The target is a CBS domain-containing protein from Saprospirales.

Target sequence: MKTKLPVSGIMTRRMASVQPEDNLECVRQIFERHGFHHIPVVRSGKLSGIVSYTDYLRIIHEYFSNLESKPASEKLLQTLTVEDMMTENPVCLKPEDTVETALRVFRENQFHALPVTDVQGKLLGILTTYDVMKVFEDTMAPEHSYSE

Starting binder sequence: SFKFKIKTIEDLQTAFILALEAMLEGDAEGFKEIYKQIANQENISEEEIDLFFDQFGITLEEFEKFAERFLNQ

The predicted pose of the binder on its target:
């Protein structure tokens, strides 16, 4: 069954990332330009954390609601770092973990994206439930099915 | 069958993940039952549901379209 597929076969491999030292303006630009909902935080190729769009929006809402000045809000985005807000030590998958294992982890946690790392902690990709949904679409055809 | 009522975001997440598992296992009846619970729940606002699905990069409408394609297969 498709639940036995390795996560490395379905995960997203090409993604934007940030470093812990980057400011939140970098995070804002990635979310606004690319429509990503999670950004891995990487230092020297190794995963340090993850930033979710929901966490970012919560921080922005709090600061905009409490600030009357747009320059003050923009300055705060340029001074806060990714390390100040990231989720540290996120739950990760190994590339050989099955989709079944990934689903259990999603079910047991509030995270909606799981980094996939090797034994040295190098980031290999990110698995989302969108990637899982696409497994069904891949069984339809490599190209658009006209008879649907 | 899916036996608990969806009352919280955690219940919604559990239901959503179980629906994906049923889909991957080819369990159309199990998927349909879980989908009905998600669609008919009354305890989580539409705005909260939209935020929940947005974390996965989708909308409820996109999930509904996906469900329809699976169930019509």
């Amino acid at each position: 069954m498709k639940t036995k597929l390795p996560v490395s076969g379905i995960m997203t491999r090409r993604m934007a990332s940030v470093q812990p030292e980057d400011n939140l303006e970098c995070v804002r630009q990635i979310f606004e330009r690319h429509g990503f909902h999670h950004i891995p935080v990487v230092r020297s190729g190794k995963l340090s954390g993850i930033v979710s769009y929901t966490d970012y929006l919560r921080i922005i809402h709090e600061y905009f609601s409490n600030l009357e000045s747009k320059p003050a809000s923009e300055k705060l985005l340029q001074t806060l770092t990714v390390e100040d807000m990231m989720t540290e030590n996120p739950v990760c998958l190994k590339p050989e973990d099955t989709v079944e294992t990934a689903l259990r982890v999603f079910r047991e946690n509030q995270f909606h994206a799981l980094p996939v790392t090797d034994v040295q902690g190098k980031l290999l990709g990110i698995l989302t439930t969108y990637d899982v949904m696409k497994v069904f679409e891949d069984t339809m055809a490599p190209e658009h099915s006209y008879s649907e | 069958s899916f036996k608990f009522k969806i009352k919280t975001i955690e219940d919604l997440q559990t239901a959503f993940i179980l629906a994906l598992e049923a889909m991957l296992e080819g369990d159309a009846e199990g998927f349909k039952e879980i989908y009905k619970q998600i669609a008919n729940q009354e305890n989580i606002s539409e705005e909260e549901i939209d935020l929940f699905f947005d974390q996965f990069g989708i909308t409820l409408e996109e999930f509904e379209k996906f469900a329809e394609r699976f169930l019509n297969q």

All structures and binding outcomes here are computational predictions, and none has been measured.

Problem: What does F56N, in the binder's third helix, do to binding?

Solution: Predicted affinity increases. Phe56 packs against the target's His112 and Thr129, whereas Asn56 hydrogen-bonds to both and still rests against His112. An amide probably suits these polar neighbours because it offers bonding partners that a phenyl ring lacks. This mutant becomes the parent sequence, the best design so far, on which the next edits are made.

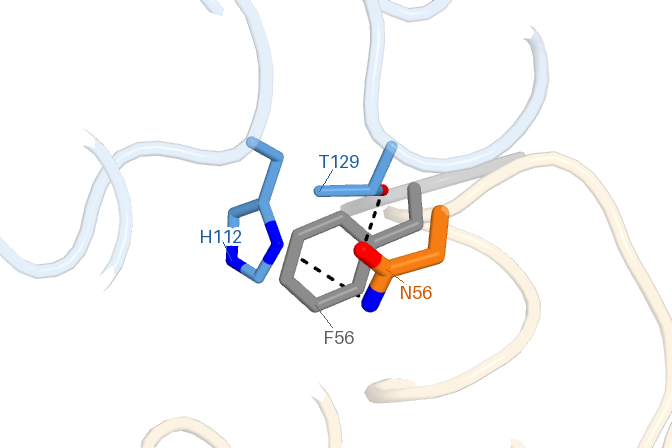
F56N beside the target's His112 and Thr129, with the old side chain in gray, the new one in orange and target residues in blue. Only one of the repeated predictions is pictured each time, with dashes for its possible hydrogen bonds; the text counts only contacts that most of the models share.

Problem: How does the binder fare with E21F in its first helix?

Solution: Predicted binding is much weaker. Both side chains touch the target's Leu103, but only Glu21 forms a salt bridge with its Arg107. Nearby binder residues also lose contact with the target's Arg107 and Gln110. The salt bridge seems to outweigh any repulsion between Glu21 and the target's Glu100, so the glutamate stays.

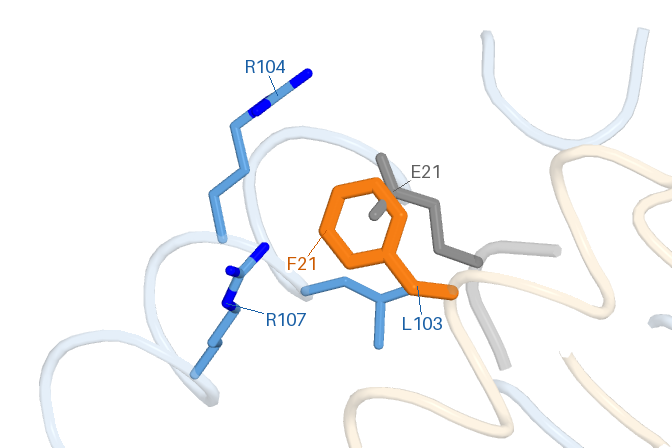
E21F with the target's Leu103, Arg104 and Arg107.

Problem: What follows from Q13E, also in the first helix?

Solution: Predicted affinity decreases sharply, and the edit is dropped. In the parent sequence, Gln13 lies against the target's Gln110 and hydrogen-bonds to the backbone of its Phe111. Glu13 keeps only the Gln110 contact. Although similar in shape, a charged glutamate cannot donate a hydrogen bond as glutamine can, which may explain the loss.

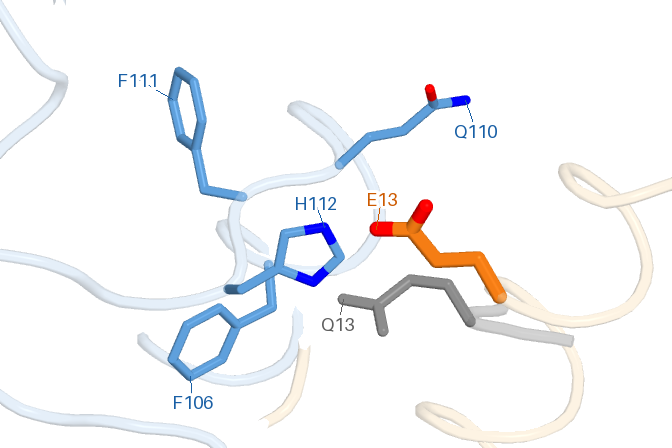
Q13E with the target's Phe106, Gln110, Phe111 and His112.

Problem: What happens when the first helix carries E21I/L24P?

Solution: The pair is predicted to be very harmful and is discarded. In the parent sequence, Glu21 pairs with the target's Arg107, and Leu24 nestles against its Lys2, Thr3, Val132 and Val135. The mutant cannot be placed reliably on the target, so its contacts are unknown. Isoleucine cannot form a salt bridge and proline tends to disrupt helices, so either edit could be responsible.

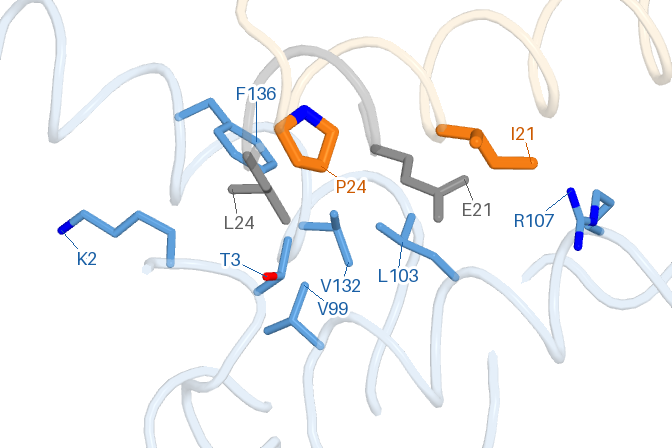
E21I/L24P with target residues including Thr3, Leu103, Arg107 and Val132.

Problem: How does R69A, in the binder's fourth helix, affect binding?

Solution: Predicted affinity is essentially unchanged. Arg69 forms a salt bridge with the target's Glu137, while Ala69 only grazes its Phe136. This charge pair apparently adds little, perhaps because water competes for both partners. The parent sequence keeps Arg69.

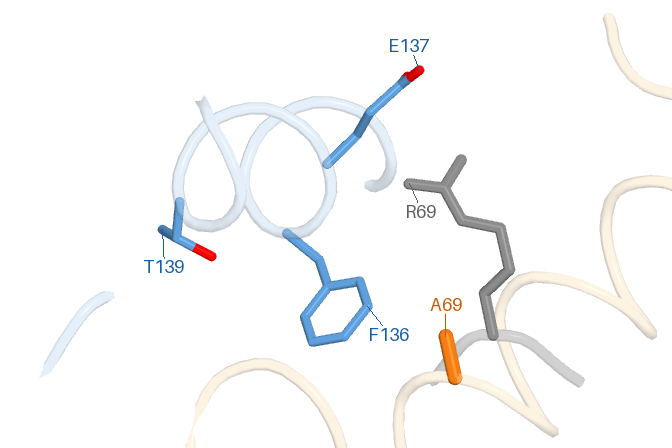
R69A with the target's Phe136, Glu137 and Thr139.

Problem: What is the effect of F16L in the first helix?

Solution: Predicted binding is weaker. Phe16 sits against the target's Thr129, which the smaller Leu16 hardly reaches, and the binder's Leu18 loses contact with the target's Arg107. Despite some new contacts elsewhere, the ring seems to fill this space better, and Phe16 is retained.

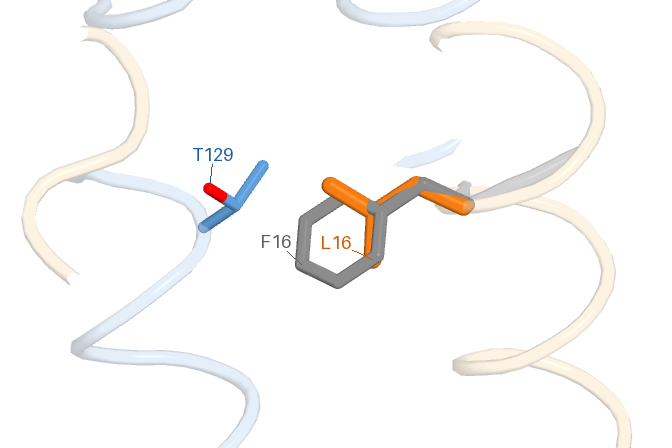
F16L beside the target's Thr129.

Problem: What does Q13H do in the first helix?

Solution: This edit is predicted to be helpful. His13 preserves the glutamine's contact with the target's Gln110 and its hydrogen bond to the Phe111 backbone. It also bonds to the backbone of the target's Phe106 and packs against both phenylalanines. The likely advantage is that an imidazole combines hydrogen bonding with a flat packing surface. The edit joins F56N in the parent sequence.

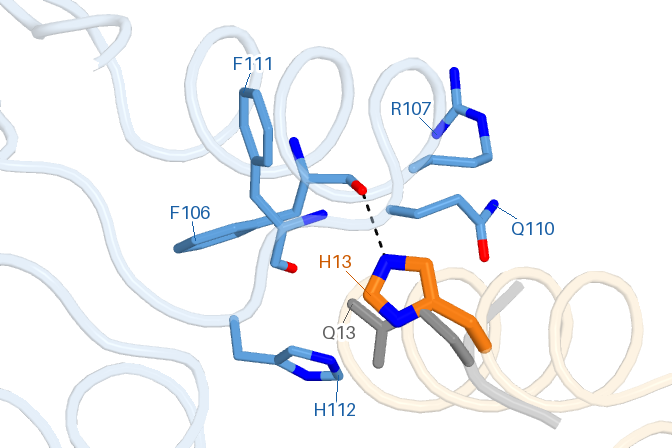
Q13H with the target's Phe106, Gln110, Phe111 and His112.

Problem: Does I34V, in the binder's second helix, alter binding?

Solution: Predicted affinity stays about level. Neither Ile34 nor Val34 makes lasting contact with the target, and the binder's fold presumably tolerates one less carbon here. Contacts shift around the binder's Gln55 and Gln73 with no evident net effect. The edit is not carried forward.

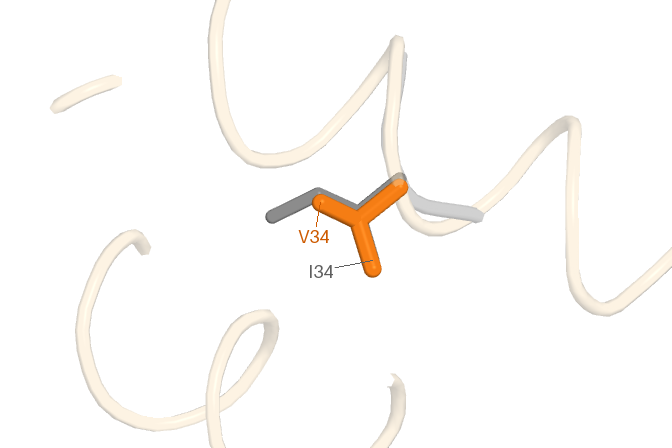
I34V, with no target residue close enough to be drawn.

Problem: What comes of G57I, in the loop after the binder's third helix?

Solution: Predicted affinity decreases. Gly57 only brushes the target's His37 and Tyr130, while Ile57 packs against both and against Thr128, so the added contacts do not explain the result. Possibly the loop needs a backbone shape that glycine adopts more easily than a branched residue. Gly57 stays.

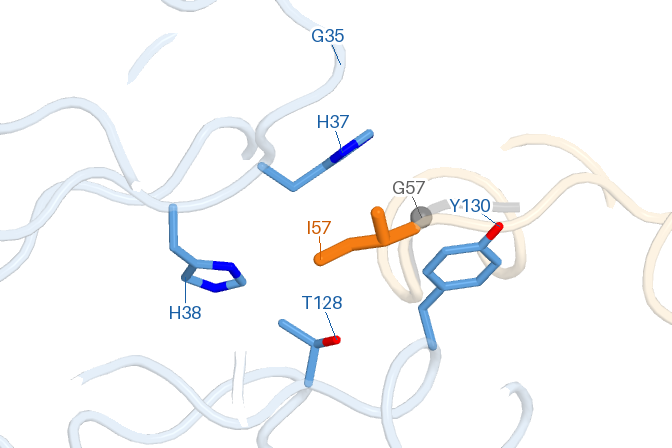
G57I with target residues including His37, Thr128 and Tyr130.

Problem: How does the mutant with F63L in the fourth helix compare with the parent sequence?

Solution: The edit is predicted to be harmful and is set aside. Either side chain makes only glancing contact with the target's Met133. However, the binder's Ile58 loses its contact with the target's Tyr130, and Gln55 loses its hydrogen bond to the target's His112. Phe63 may support these interface residues from within the binder.

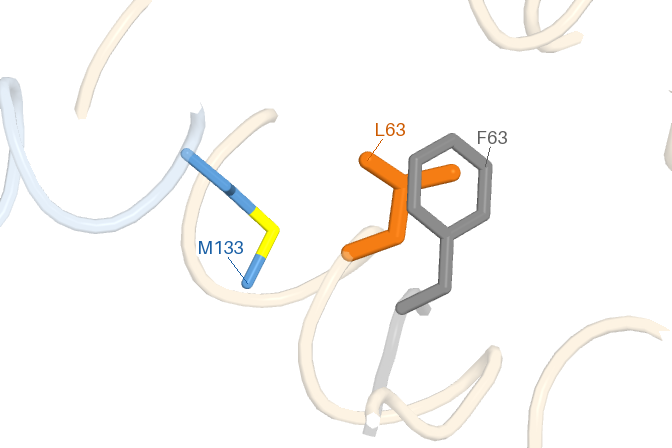
F63L beside the target's Met133.

Problem: What results from I58M/F66V, in the binder's loop and fourth helix?

Solution: Predicted binding is stronger. Met58 lies against the target's Tyr130 and Met133, just as Ile58 does. Phe66 touches the target's Met133, Phe136 and Glu137, whereas Val66 touches only Met133. The contacts do not account for the gain, although a flexible methionine and a smaller valine might settle together more comfortably. Neither edit is tested alone, and both enter the parent sequence.

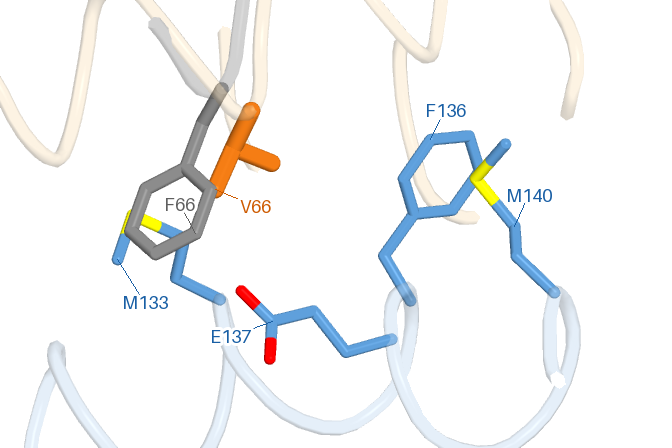
F66V with the target's Met133, Phe136, Glu137 and Met140.

Problem: What does I17F/R69K, in the first and fourth helices, do to binding?

Solution: Predicted affinity decreases greatly, and the pair is dropped. Phe17 keeps the isoleucine's contacts with the target's Leu103, Phe106 and Arg107 and also reaches Thr129. Meanwhile, the binder's Phe16 loses contact with that threonine, and its Leu20 and Leu24 lose the target's Val132. Lys69 gives up the salt bridge to the target's Glu137. Since R69A is tolerated in an earlier parent sequence, crowding by Phe17 is the likelier cause, though this mutant cannot separate the edits.

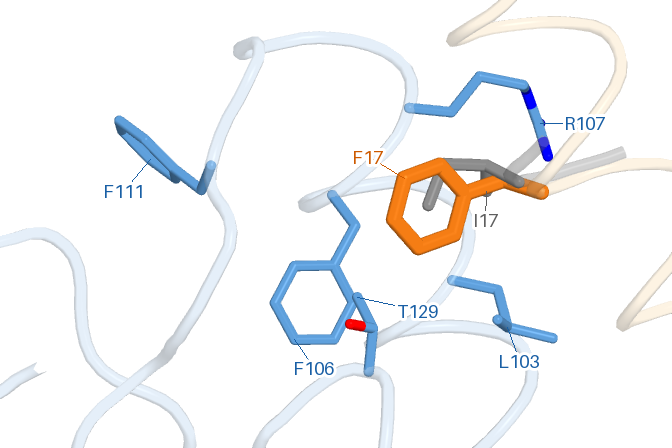
I17F with target residues including Leu103, Phe106, Arg107 and Thr129.

Problem: What is the outcome of L20I in the first helix?

Solution: Predicted binding is weaker, so Leu20 remains. Both isomers pack against the target's Val132 and Met133, but the binder's Leu24 trades the target's Val132 for Phe136. Isoleucine branches closer to the backbone, which may disturb the fit of this helix.

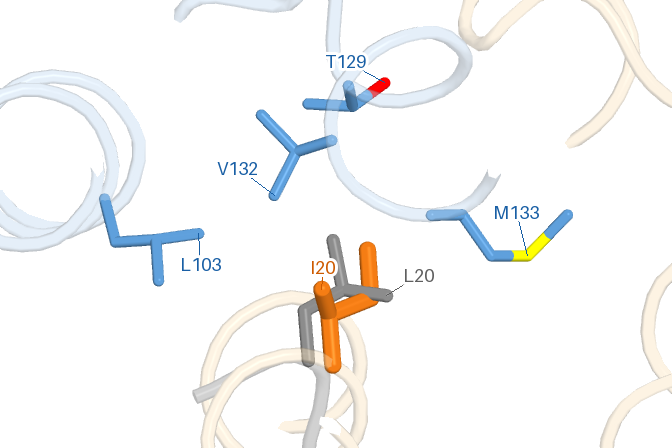
L20I with the target's Leu103, Thr129, Val132 and Met133.

Problem: How does the binder respond to H13I in its first helix?

Solution: The edit is predicted to be very harmful. In the current parent sequence, His13 hydrogen-bonds to the backbone of the target's Phe106 and packs against Phe106 and Gln110. Ile13 scarcely reaches Phe106, and its side chain cannot hydrogen-bond. Hydrophobic bulk appears to be a poor substitute, and His13 is kept.

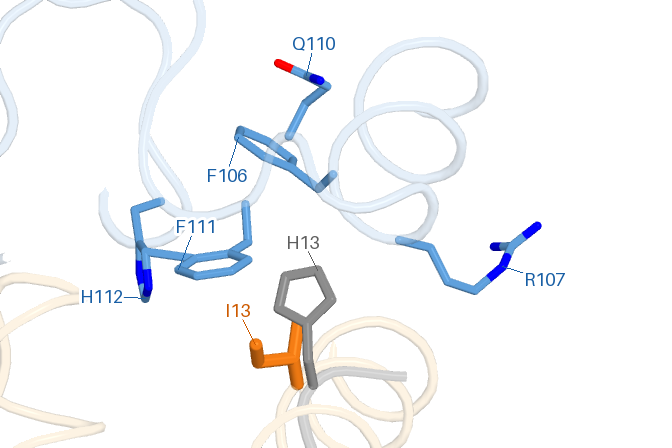
H13I with the target's Phe106, Arg107, Gln110 and Phe111.

Problem: What effect does E25R/L51M have, in the first and third helices?

Solution: The pair is predicted to be harmless but brings no clear gain, so it is not adopted. Glu25 rests against the target's Thr3, which Arg25 only skims. Leu51 has a marginal contact with the target's Thr54, and Met51 has no persistent partner. Both positions seem peripheral, which would explain why even a charge reversal is tolerated.

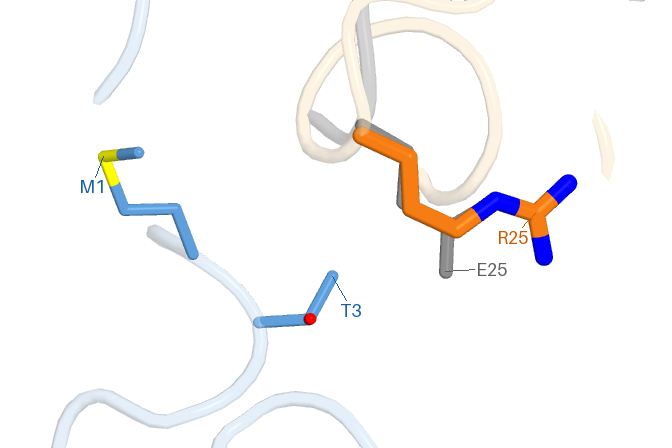
E25R with the target's Met1 and Thr3.

Problem: What happens with H13E/E25R, both in the first helix?

Solution: Predicted affinity decreases steeply, and the parent sequence stands. Glu13 touches the target's Gln110 but loses the histidine's packing and backbone hydrogen bond at Phe106. Arg25 again makes little contact with the target's Thr3. Because E25R is tolerated alongside L51M, and Q13E alone is predicted to be very harmful, Glu13 is the probable cause.

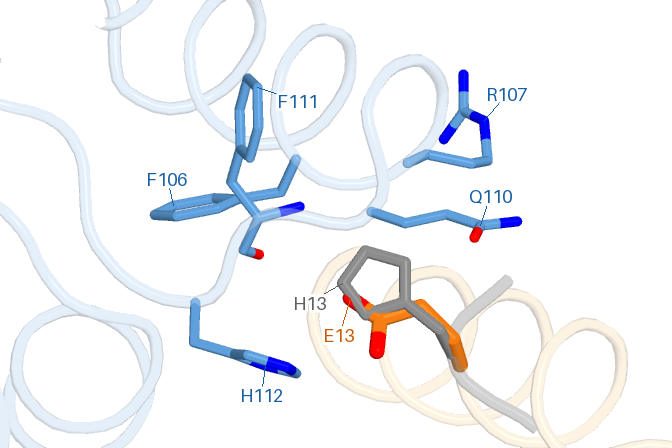
H13E with the target's Phe106, Arg107, Gln110 and Phe111.

Problem: How does H13D/N56W, in the first and third helices, affect binding?

Solution: Predicted binding is about the same. Asp13 loses the target's Phe106 but keeps Gln110 and hydrogen-bonds to His112. Trp56 gives up the asparagine's hydrogen bonds to the target's His112 and Thr129, and instead packs against His38, Phe111 and His112. The binder's Phe16 and Ile17 also reach that His112. The new arrangement seems to offset what is lost, though neither edit can be judged separately. The pair is not carried forward.

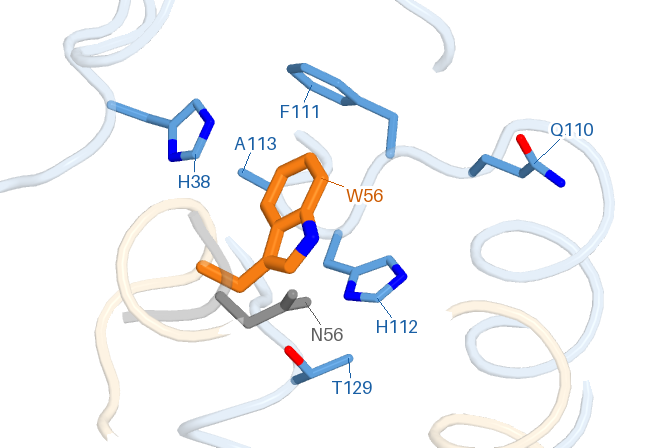
N56W with target residues including His38, Phe111, His112 and Thr129.

The best design overall carries Q13H/F56N/I58M/F66V, and its predicted binding is much stronger than that of the starting binder.

Final binder sequence: SFKFKIKTIEDLHTAFILALEAMLEGDAEGFKEIYKQIANQENISEEEIDLFFDQNGMTLEEFEKVAERFLNQ

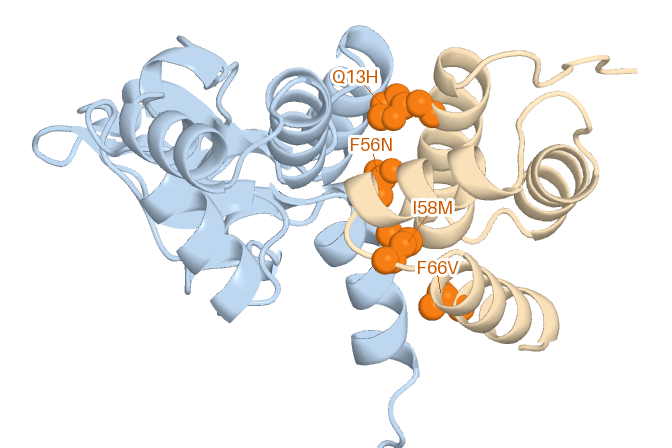
The final complex, with the target in pale blue, the binder in pale orange and the side chains that differ from the start as orange spheres.

Against this target, the predictions favor a first helix that combines close hydrophobic packing with well-placed polar groups. The binder's Phe16, Ile17, Leu20 and Leu24 cover the target's Leu103, Phe106, Thr129, Val132 and Met133, and even a change of branching at position 20 lowers predicted affinity. Position 21 favors glutamate opposite the target's Arg107. Position 13 does best with histidine, which can both pack and bond to the backbone around the target's Phe106.

Further along the binder, the predictions favor asparagine at position 56, bonding to the target's His112 and Thr129, although Trp56 with Asp13 is a comparable alternative. The hydrophobic Met58 and Val66 are favored as a pair beside the target's Met133. Gly57 and Phe63 are worth keeping despite little direct contact, while binder positions 25, 34, 51 and 69 appear tolerant of the edits tried.

The predictions argue against glutamate or isoleucine at binder position 13, leucine at 16 or 63, phenylalanine at 21 and isoleucine at 20 or 57, as well as the pairs E21I/L24P and I17F/R69K. They favor side chains that match the shape and polarity of their site over those that simply touch more of the target.